The target is a FimD/PapC C-terminal domain-containing protein from Gammaproteobacteria.

Target sequence: MLAASITLIDAQHQELPLGSQVRHEQSGALAVVGWDGLVYLENLAAHNTLQVSVGDGQTCQATFELDTTQAQVPLIGPLVCQ

Starting antibody Fv, each chain numbered sequentially: VH: QVQLVQSGAEVKKPGSSVKVSCKSSGGSFSNAAISWVRQAPGQGLDWMGGISPLLGVTAYAQKFQGRVTISADIFSNTAYMELNSLTSEDTAVYFCARRLYDRNNKLTDVWGQGTTVTVSS VL: QSALTQPPAVSGTPGQRVTISCSGSDSLSDFFIVNWYQQFPGTAPKLLIYSNSKRPSVVPDRFSGSKSGTSASLAISGLQSEDEAEYYCAAVDVIALGQVFGGGTQLTVL

Modelled complex:
Amino acid sequence: MLAASITLIDAQHQELPLGSQVRHEQSGALAVVGWDGLVYLENLAAHNTLQVSVGDGQTCQATFELDTTQAQVPLIGPLVCQ
Amino acid sequence: QVQLVQSGAEVKKPGSSVKVSCKSSGGSFSNAAISWVRQAPGQGLDWMGGISPLLGVTAYAQKFQGRVTISADIFSNTAYMELNSLTSEDTAVYFCARRLYDRNNKLTDVWGQGTTVTVSS
Amino acid sequence: QSALTQPPAVSGTPGQRVTISCSGSDSLSDFFIVNWYQQFPGTAPKLLIYSNSKRPSVVPDRFSGSKSGTSASLAISGLQSEDEAEYYCAAVDVIALGQVFGGGTQLTVL
């Protein structure tokens, strides 16, 4: 099982709103943006796409790669959601 | 520069409530996350909760659940923390705080000056 | 509820390296991110370390943070008299969306 903590920021390099909804495309897993822009997800893949809803119908996307041989949960980011 | 300016000191009686304001200037307010932290005299920091002004999403520490209401007004760039059913244990300095990334994409924080609330009979 | 444990006090002499520990059972797992704050008497806290080991631009590199399992550590090298302050660790729970502060550590520079 691959897991990570991810820090997300917006295109202006500021925090995404606390409570923004996150969907991991590859697994369909759901999460929310927490404090400090942090998101936790499990069931990740080597290549990952996050779809984020930031309110009022506005969305953004972030992508990242994971080392499939990792032994610990990495902290990834900040990733720009655009 | 982003600044947070809080309302002034308050003296309250047990059983009453207090509402502290935190006005933000500079930078974007609506998508900030505003936290409230208190510190009783001679004690450590105690996270109370916070809000996303744009989404209206709140989170509260379990210790304060049911007694605290955190809100925000995006038109006035002001966040509020209201604490009900006050006791002497609520005597503390109340801070608001937020985060932002600087030009080097490194995080920094901004804190209000603190609001002293004294609960005495 | 899990608590973050810090020593109540540490001391050092100018030029030395000191460390401040922060430990907790469930609150410092892989799901928690640790921040550190510095607070001088009569002032608001200031972010010193975030995301376990990163520094704000204004914080000199003699301050460093690390996290392993349920333990985190703040190290201060080249200790200076102005480093005398209260230091707090804080854990951000990325699952339950909560935060918690440690009890604080008073650093005295002798």

All structures and binding outcomes here are computer predictions, not measurements.

## Heavy Asn105Ser + light Ser51Phe

Heavy Asn105 hydrogen-bonded to and rested against target His13, while light Ser51 grazed target Leu75. The variant was computed to be unfavorable. Serine kept the bond but lost the packing, and phenylalanine reached target Thr7, Asp36 and Leu75. Crowding Asp36 with a nonpolar ring may have been costly.

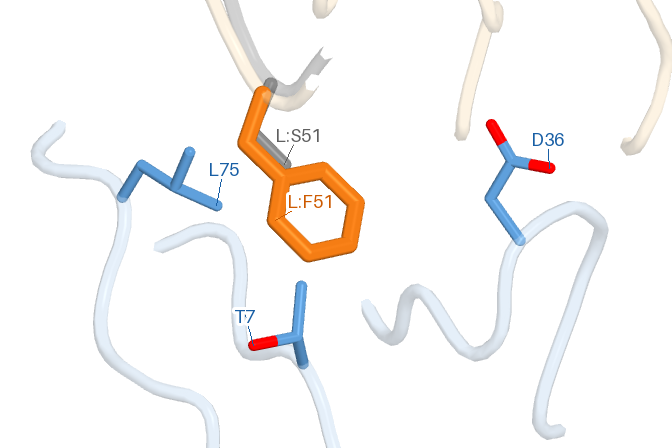
Light Ser51Phe near target Thr7, Asp36 and Leu75, with the old side chain gray, the new orange and the target blue. These views use one predicted model apiece and draw its polar contacts as dashes; the description keeps to bonds found in a majority of the models.

## Heavy Asn31Asp + heavy Leu100Asn

Heavy Asn31 hydrogen-bonded to target Asp10 and lay against Pro17; heavy Leu100 brushed target Gln14. This pair was computed to be strongly unfavorable. Asn100 gained a hydrogen bond to Gln14, but Asp31 put a negative charge beside Asp10, where repulsion probably outweighed that gain.

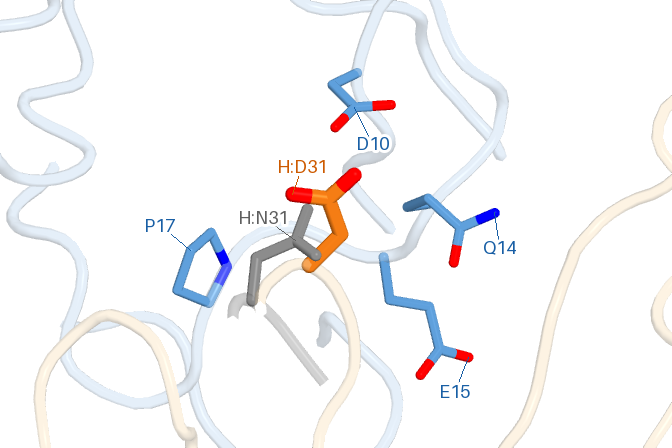
Heavy Asn31Asp with target Asp10, Gln14, Glu15 and Pro17.

## Heavy Asn31Ser + light Ile33Val

Heavy Asn31, the partner of target Asp10, changed alongside light Ile33, which touched target Leu38 and Leu75. The computed effect was unfavorable. Valine still met both leucines, whereas serine only skimmed Asp10 and Pro17, suggesting it was too short.

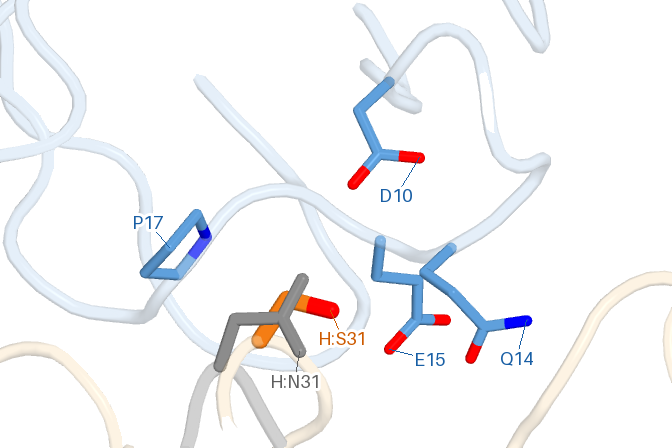
Heavy Asn31Ser with target Asp10, Gln14, Glu15 and Pro17.

## Heavy Leu55Lys + light Ile95Trp

Heavy Leu55 covered target Pro17 and Gly19, and light Ile95 leaned on target Tyr40. Replacing them was computed to be highly unfavorable. No reliable binding arrangement emerged, so the cause was uncertain: either charge on a nonpolar patch or bulk beside Tyr40 was plausible.

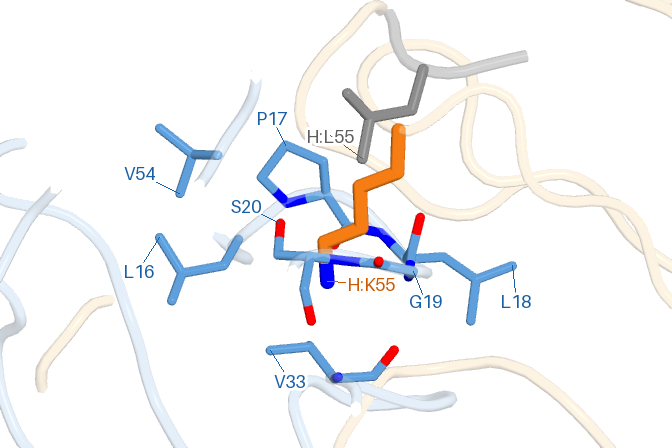
Heavy Leu55Lys, overlaid on the incumbent's pose, near target Pro17, Leu18 and Gly19.

## Heavy Asn31Thr + heavy Ile34Leu

Heavy Asn31 held target Asp10, while heavy Ile34 had only glancing contact with target Trp35. The result was computed to be markedly unfavorable. Threonine missed Asp10, and leucine made no consistent target contact. Losing the Asp10 bond again seemed a likely contributor.

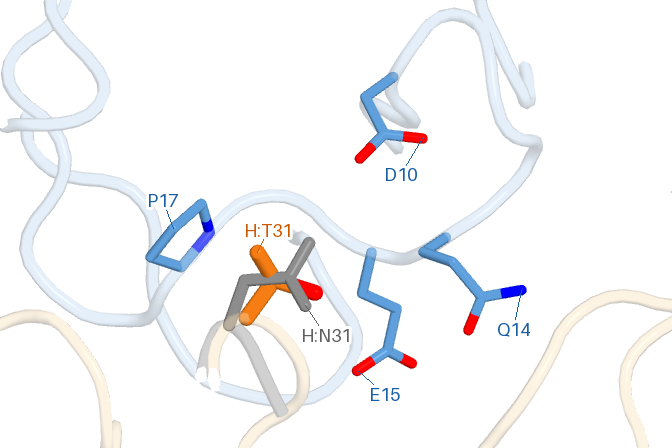
Heavy Asn31Thr with target Asp10, Gln14, Glu15 and Pro17.

## Heavy Leu54Asp + heavy Arg99Tyr

Heavy Leu54 grazed target Pro17 and Val54, and heavy Arg99 formed a salt bridge with target Asp36. Together, the substitutions were computed to be strongly unfavorable. The complex could not be modelled with confidence. Tyrosine cannot replace arginine's charge, though an aspartate near nonpolar residues may also have hurt.

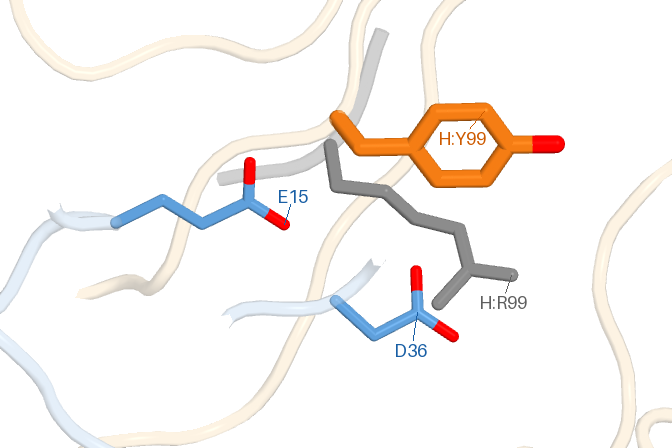
Heavy Arg99Tyr, overlaid on the incumbent's pose, near target Glu15 and Asp36.

## Heavy Leu55Phe + heavy Asn105Ile

Heavy Leu55 sat over target Pro17 and Gly19; heavy Asn105 bonded to target His13. This variant was computed to be unfavorable. Phenylalanine spread across target Pro17 through Ser20, plus Val54 and Gly55. Isoleucine touched His13 but could not hydrogen-bond through its side chain, which perhaps cost more than the ring added.

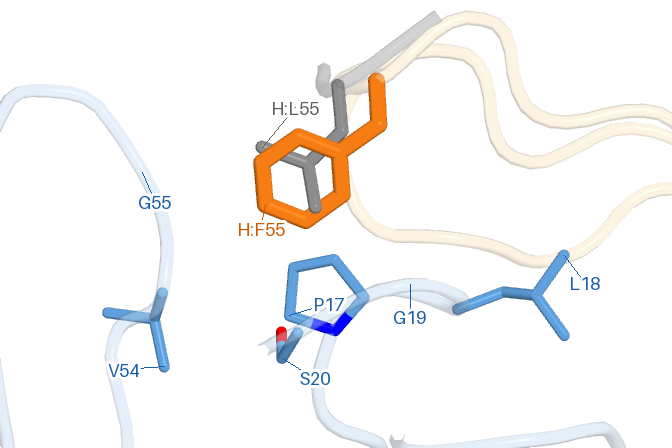
Heavy Leu55Phe with target Pro17 through Ser20, Val54 and Gly55.

## Heavy Asn31Arg + light Phe31Ile

Heavy Asn31 contacted target Asp10 and Pro17, and light Phe31 rested on target Tyr40. The pair was computed to be favorable and became the incumbent. Arginine formed a salt bridge with Asp10 while retaining Pro17, and isoleucine preserved the Tyr40 contact. Charge pairing was the likely gain, though neither substitution was tested alone.

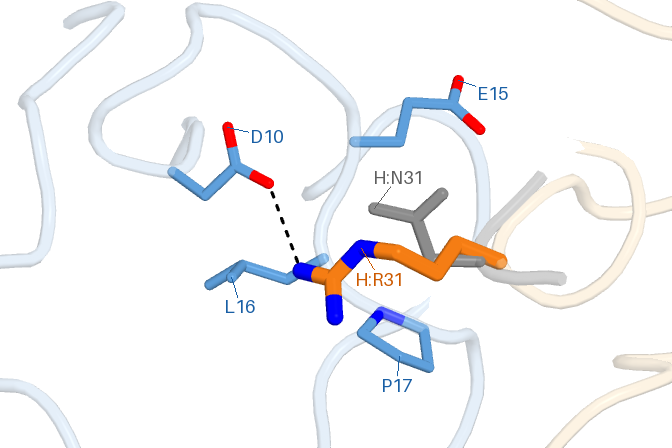
Heavy Asn31Arg with target Asp10, Glu15, Leu16 and Pro17.

## Light Asp30Glu + light Ile33Val

Light Asp30 touched target Val73, and light Ile33 met target Leu38 and Leu75. The change was computed to be about neutral, so the incumbent stayed. Glutamate found no stable partner, while valine kept both leucines. The Val73 contact looked dispensable, and valine's apparent tolerance pointed to serine as the earlier problem in heavy Asn31Ser + light Ile33Val.

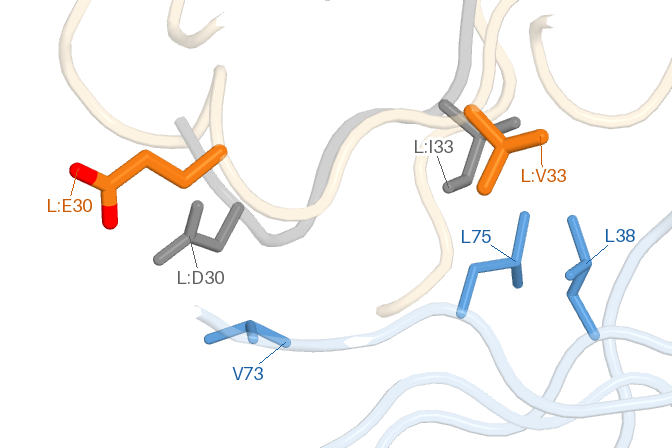
Light Ile33Val and Asp30Glu near target Leu38, Val73 and Leu75.

## Light Ile95Pro + light Leu97Trp

Light Ile95 touched target Tyr40. Light Leu97 lay against target Leu18 and Gly34, its backbone hydrogen-bonding to target Trp35. The computed effect was essentially neutral, and neither substitution was kept. Both new residues lacked persistent target contacts. Gains elsewhere, including a salt bridge from heavy Arg99 to target Glu15, may have compensated.

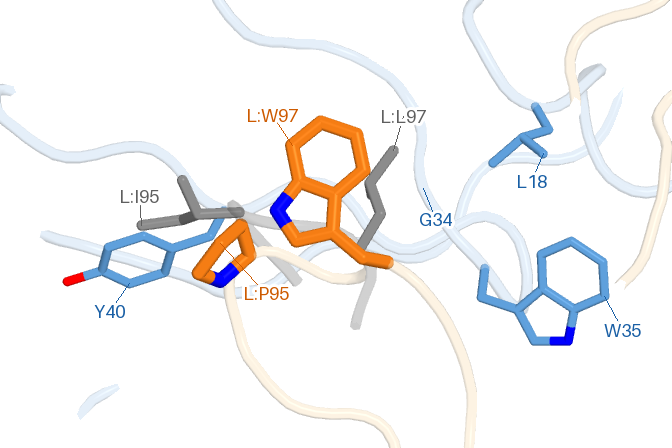
Light Leu97Trp and Ile95Pro near target Leu18, Gly34, Trp35 and Tyr40.

## Heavy Arg31Lys + light Leu97Ile

Heavy Arg31 paired with target Asp10, while light Leu97 contacted target Leu18, Gly34 and Trp35. These substitutions were computed to be very unfavorable. Lysine kept the salt bridge, but isoleucine retained only Gly34. Lost contacts alone were a poor explanation, since tryptophan had shed them too. Branching next to the backbone may have strained the loop, or lysine may have been a weaker stand-in than it looked.

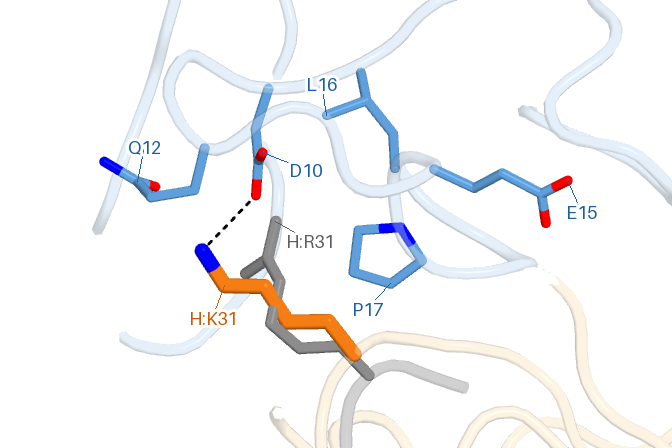
Heavy Arg31Lys with target Asp10, Gln12 and Glu15 through Pro17.

## Heavy Leu55Phe + light Leu97Val

Heavy Leu55 covered target Pro17 and Gly19, and light Leu97 met target Leu18, Gly34 and Trp35. The combination was computed to be strongly unfavorable. Phenylalanine again broadened its footprint. Valine touched only Trp35, without the backbone bond, and light Gln99 lost contact with that tryptophan. Valine branches like isoleucine, reinforcing the suspicion that this shape suited light position 97 poorly.

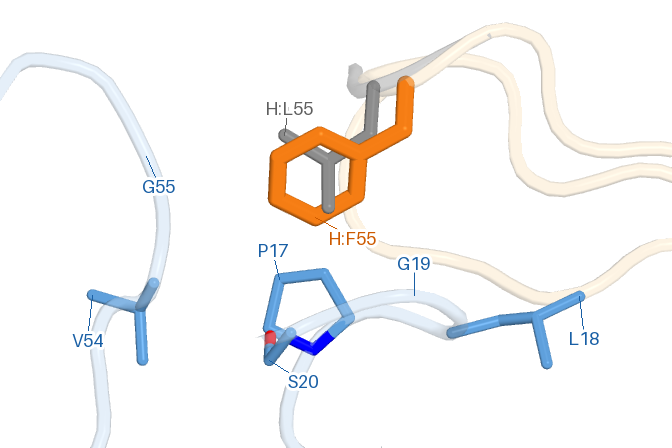
Heavy Leu55Phe with target Pro17 through Ser20, Val54 and Gly55.

## Heavy Gly50Trp + light Ile95Tyr

Heavy Gly50 just reached target Trp35, and light Ile95 leaned on target Tyr40. Computed binding shifted in a sharply unfavorable direction. The new tryptophan contacted target Leu18 and Trp35, but tyrosine scarcely met Tyr40, and light Leu97 lost its backbone bond. The added bulk may have disturbed the fit around Trp35.

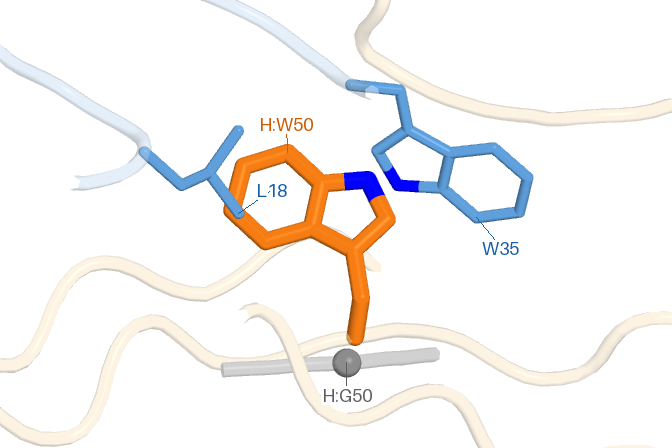
Heavy Gly50Trp with target Leu18 and Trp35.

## Heavy Ala33Thr + heavy Ser52Val

Heavy Ala33 nestled against target Leu18 and Trp35, while heavy Ser52 hydrogen-bonded to the Leu18 backbone. This variant was computed to be highly unfavorable. Threonine kept only Trp35; valine touched target Pro17 and Leu18 but had no hydroxyl for the bond. This spot appeared to need small side chains and a polar partner for the backbone.

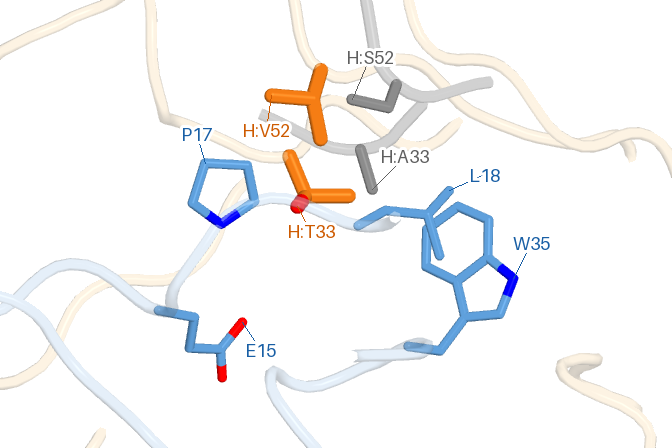
Heavy Ser52Val and Ala33Thr near target Glu15, Pro17, Leu18 and Trp35.

## Heavy Leu55Phe + light Asn35Tyr

Heavy Leu55 lay on target Pro17 and Gly19, and light Asn35 only grazed target Asp36 in the incumbent. The pair was computed to be favorable, and both were carried forward. Phenylalanine covered target Pro17 through Ser20 and Gly55. Tyrosine pressed against Asp36 and hydrogen-bonded to it, probably helped by its longer reach. Phe55 had previously appeared in unfavorable variants, so its partners seemed decisive and its own contribution remained unclear.

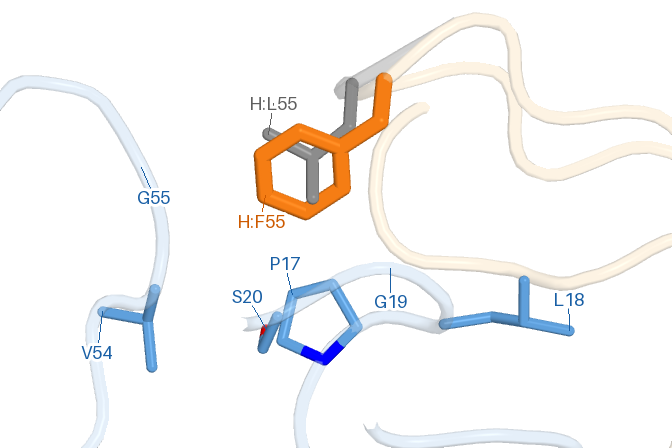
Heavy Leu55Phe with target Pro17 through Ser20, Val54 and Gly55.

## Heavy Asn105Leu + light Val92Thr

Heavy Asn105 bonded to target His13, and light Val92 rested on target Trp35. The outcome was computed to be strongly unfavorable. Leucine kept only the packing against His13. Threonine gained a hydrogen bond to target Asp36, while heavy Tyr101 lost its hold on that residue. Both the missing His13 bond and the rearrangement at Asp36 may have mattered.

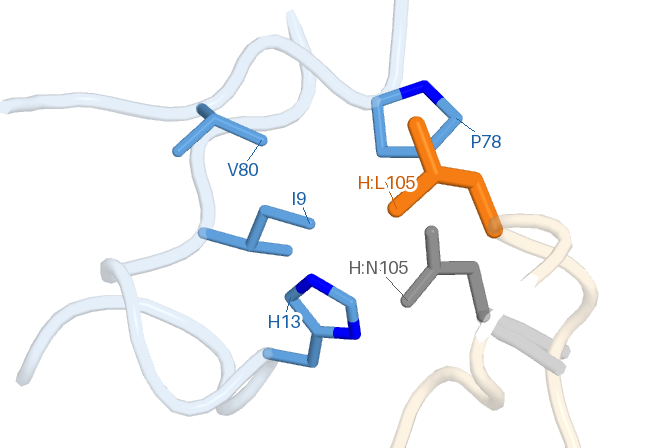
Heavy Asn105Leu with target Ile9, His13, Pro78 and Val80.

## Heavy Val57Ile + heavy Arg103Glu

Heavy Val57 touched target Leu18, whereas heavy Arg103 had no regular target contact. The computed effect was roughly neutral, leaving the incumbent in place. Isoleucine still met Leu18, and glutamate merely brushed target His13. The charge reversal was probably tolerated because it lay at the interface's edge.

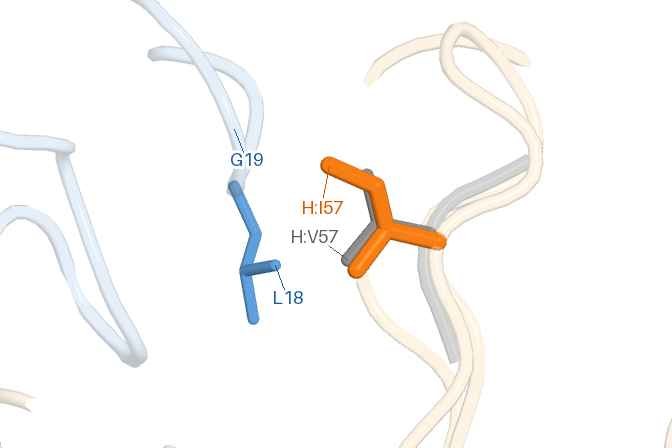
Heavy Val57Ile with target Leu18 and Gly19.

## The best design and what the target wants

The best design combined heavy Asn31Arg + Leu55Phe with light Phe31Ile + Asn35Tyr. Its predicted binding was far more favorable than the start's, with a confidently modelled interface.

Final sequence: VH: QVQLVQSGAEVKKPGSSVKVSCKSSGGSFSRAAISWVRQAPGQGLDWMGGISPLFGVTAYAQKFQGRVTISADIFSNTAYMELNSLTSEDTAVYFCARRLYDRNNKLTDVWGQGTTVTVSS VL: QSALTQPPAVSGTPGQRVTISCSGSDSLSDIFIVYWYQQFPGTAPKLLIYSNSKRPSVVPDRFSGSKSGTSASLAISGLQSEDEAEYYCAAVDVIALGQVFGGGTQLTVL

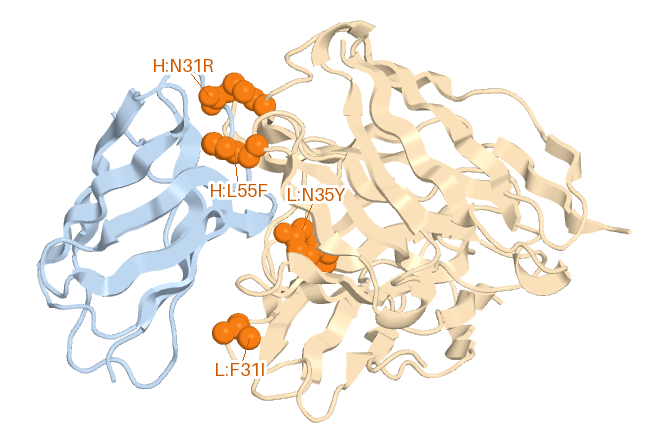
The final complex, with the target pale blue, the binder pale orange and changed side chains as orange spheres.

Because substitutions came in pairs, the lessons for single positions are inferences. The predictions favor complementing the target's aspartates: heavy Arg31 for Asp10, and heavy Arg99 with light Tyr35 for Asp36. Heavy Tyr101 also bonded to the Asp36 backbone and reached target Thr7, Ile9 and Glu15. Elsewhere, they favor keeping heavy Ser52 for the target's Leu18 backbone and heavy Asn105 for its His13.

On nonpolar surfaces, the predictions favor well-fitted hydrophobic side chains. Heavy Phe55 covered target Pro17 through Ser20, heavy Ala33 and light Val92 and Leu97 surrounded target Trp35, and light Ile31, Ile33, Val94 and Ile95 met the patch of target Leu38, Tyr40 and Leu75.

The predictions argue against acidic or short side chains at heavy 31, charges at heavy 54 or 55, replacing heavy Arg99 or Asn105, and enlarging heavy 33, 50 or 52. They also disfavor large aromatics at light 51 or 95, and valine or isoleucine at light 97.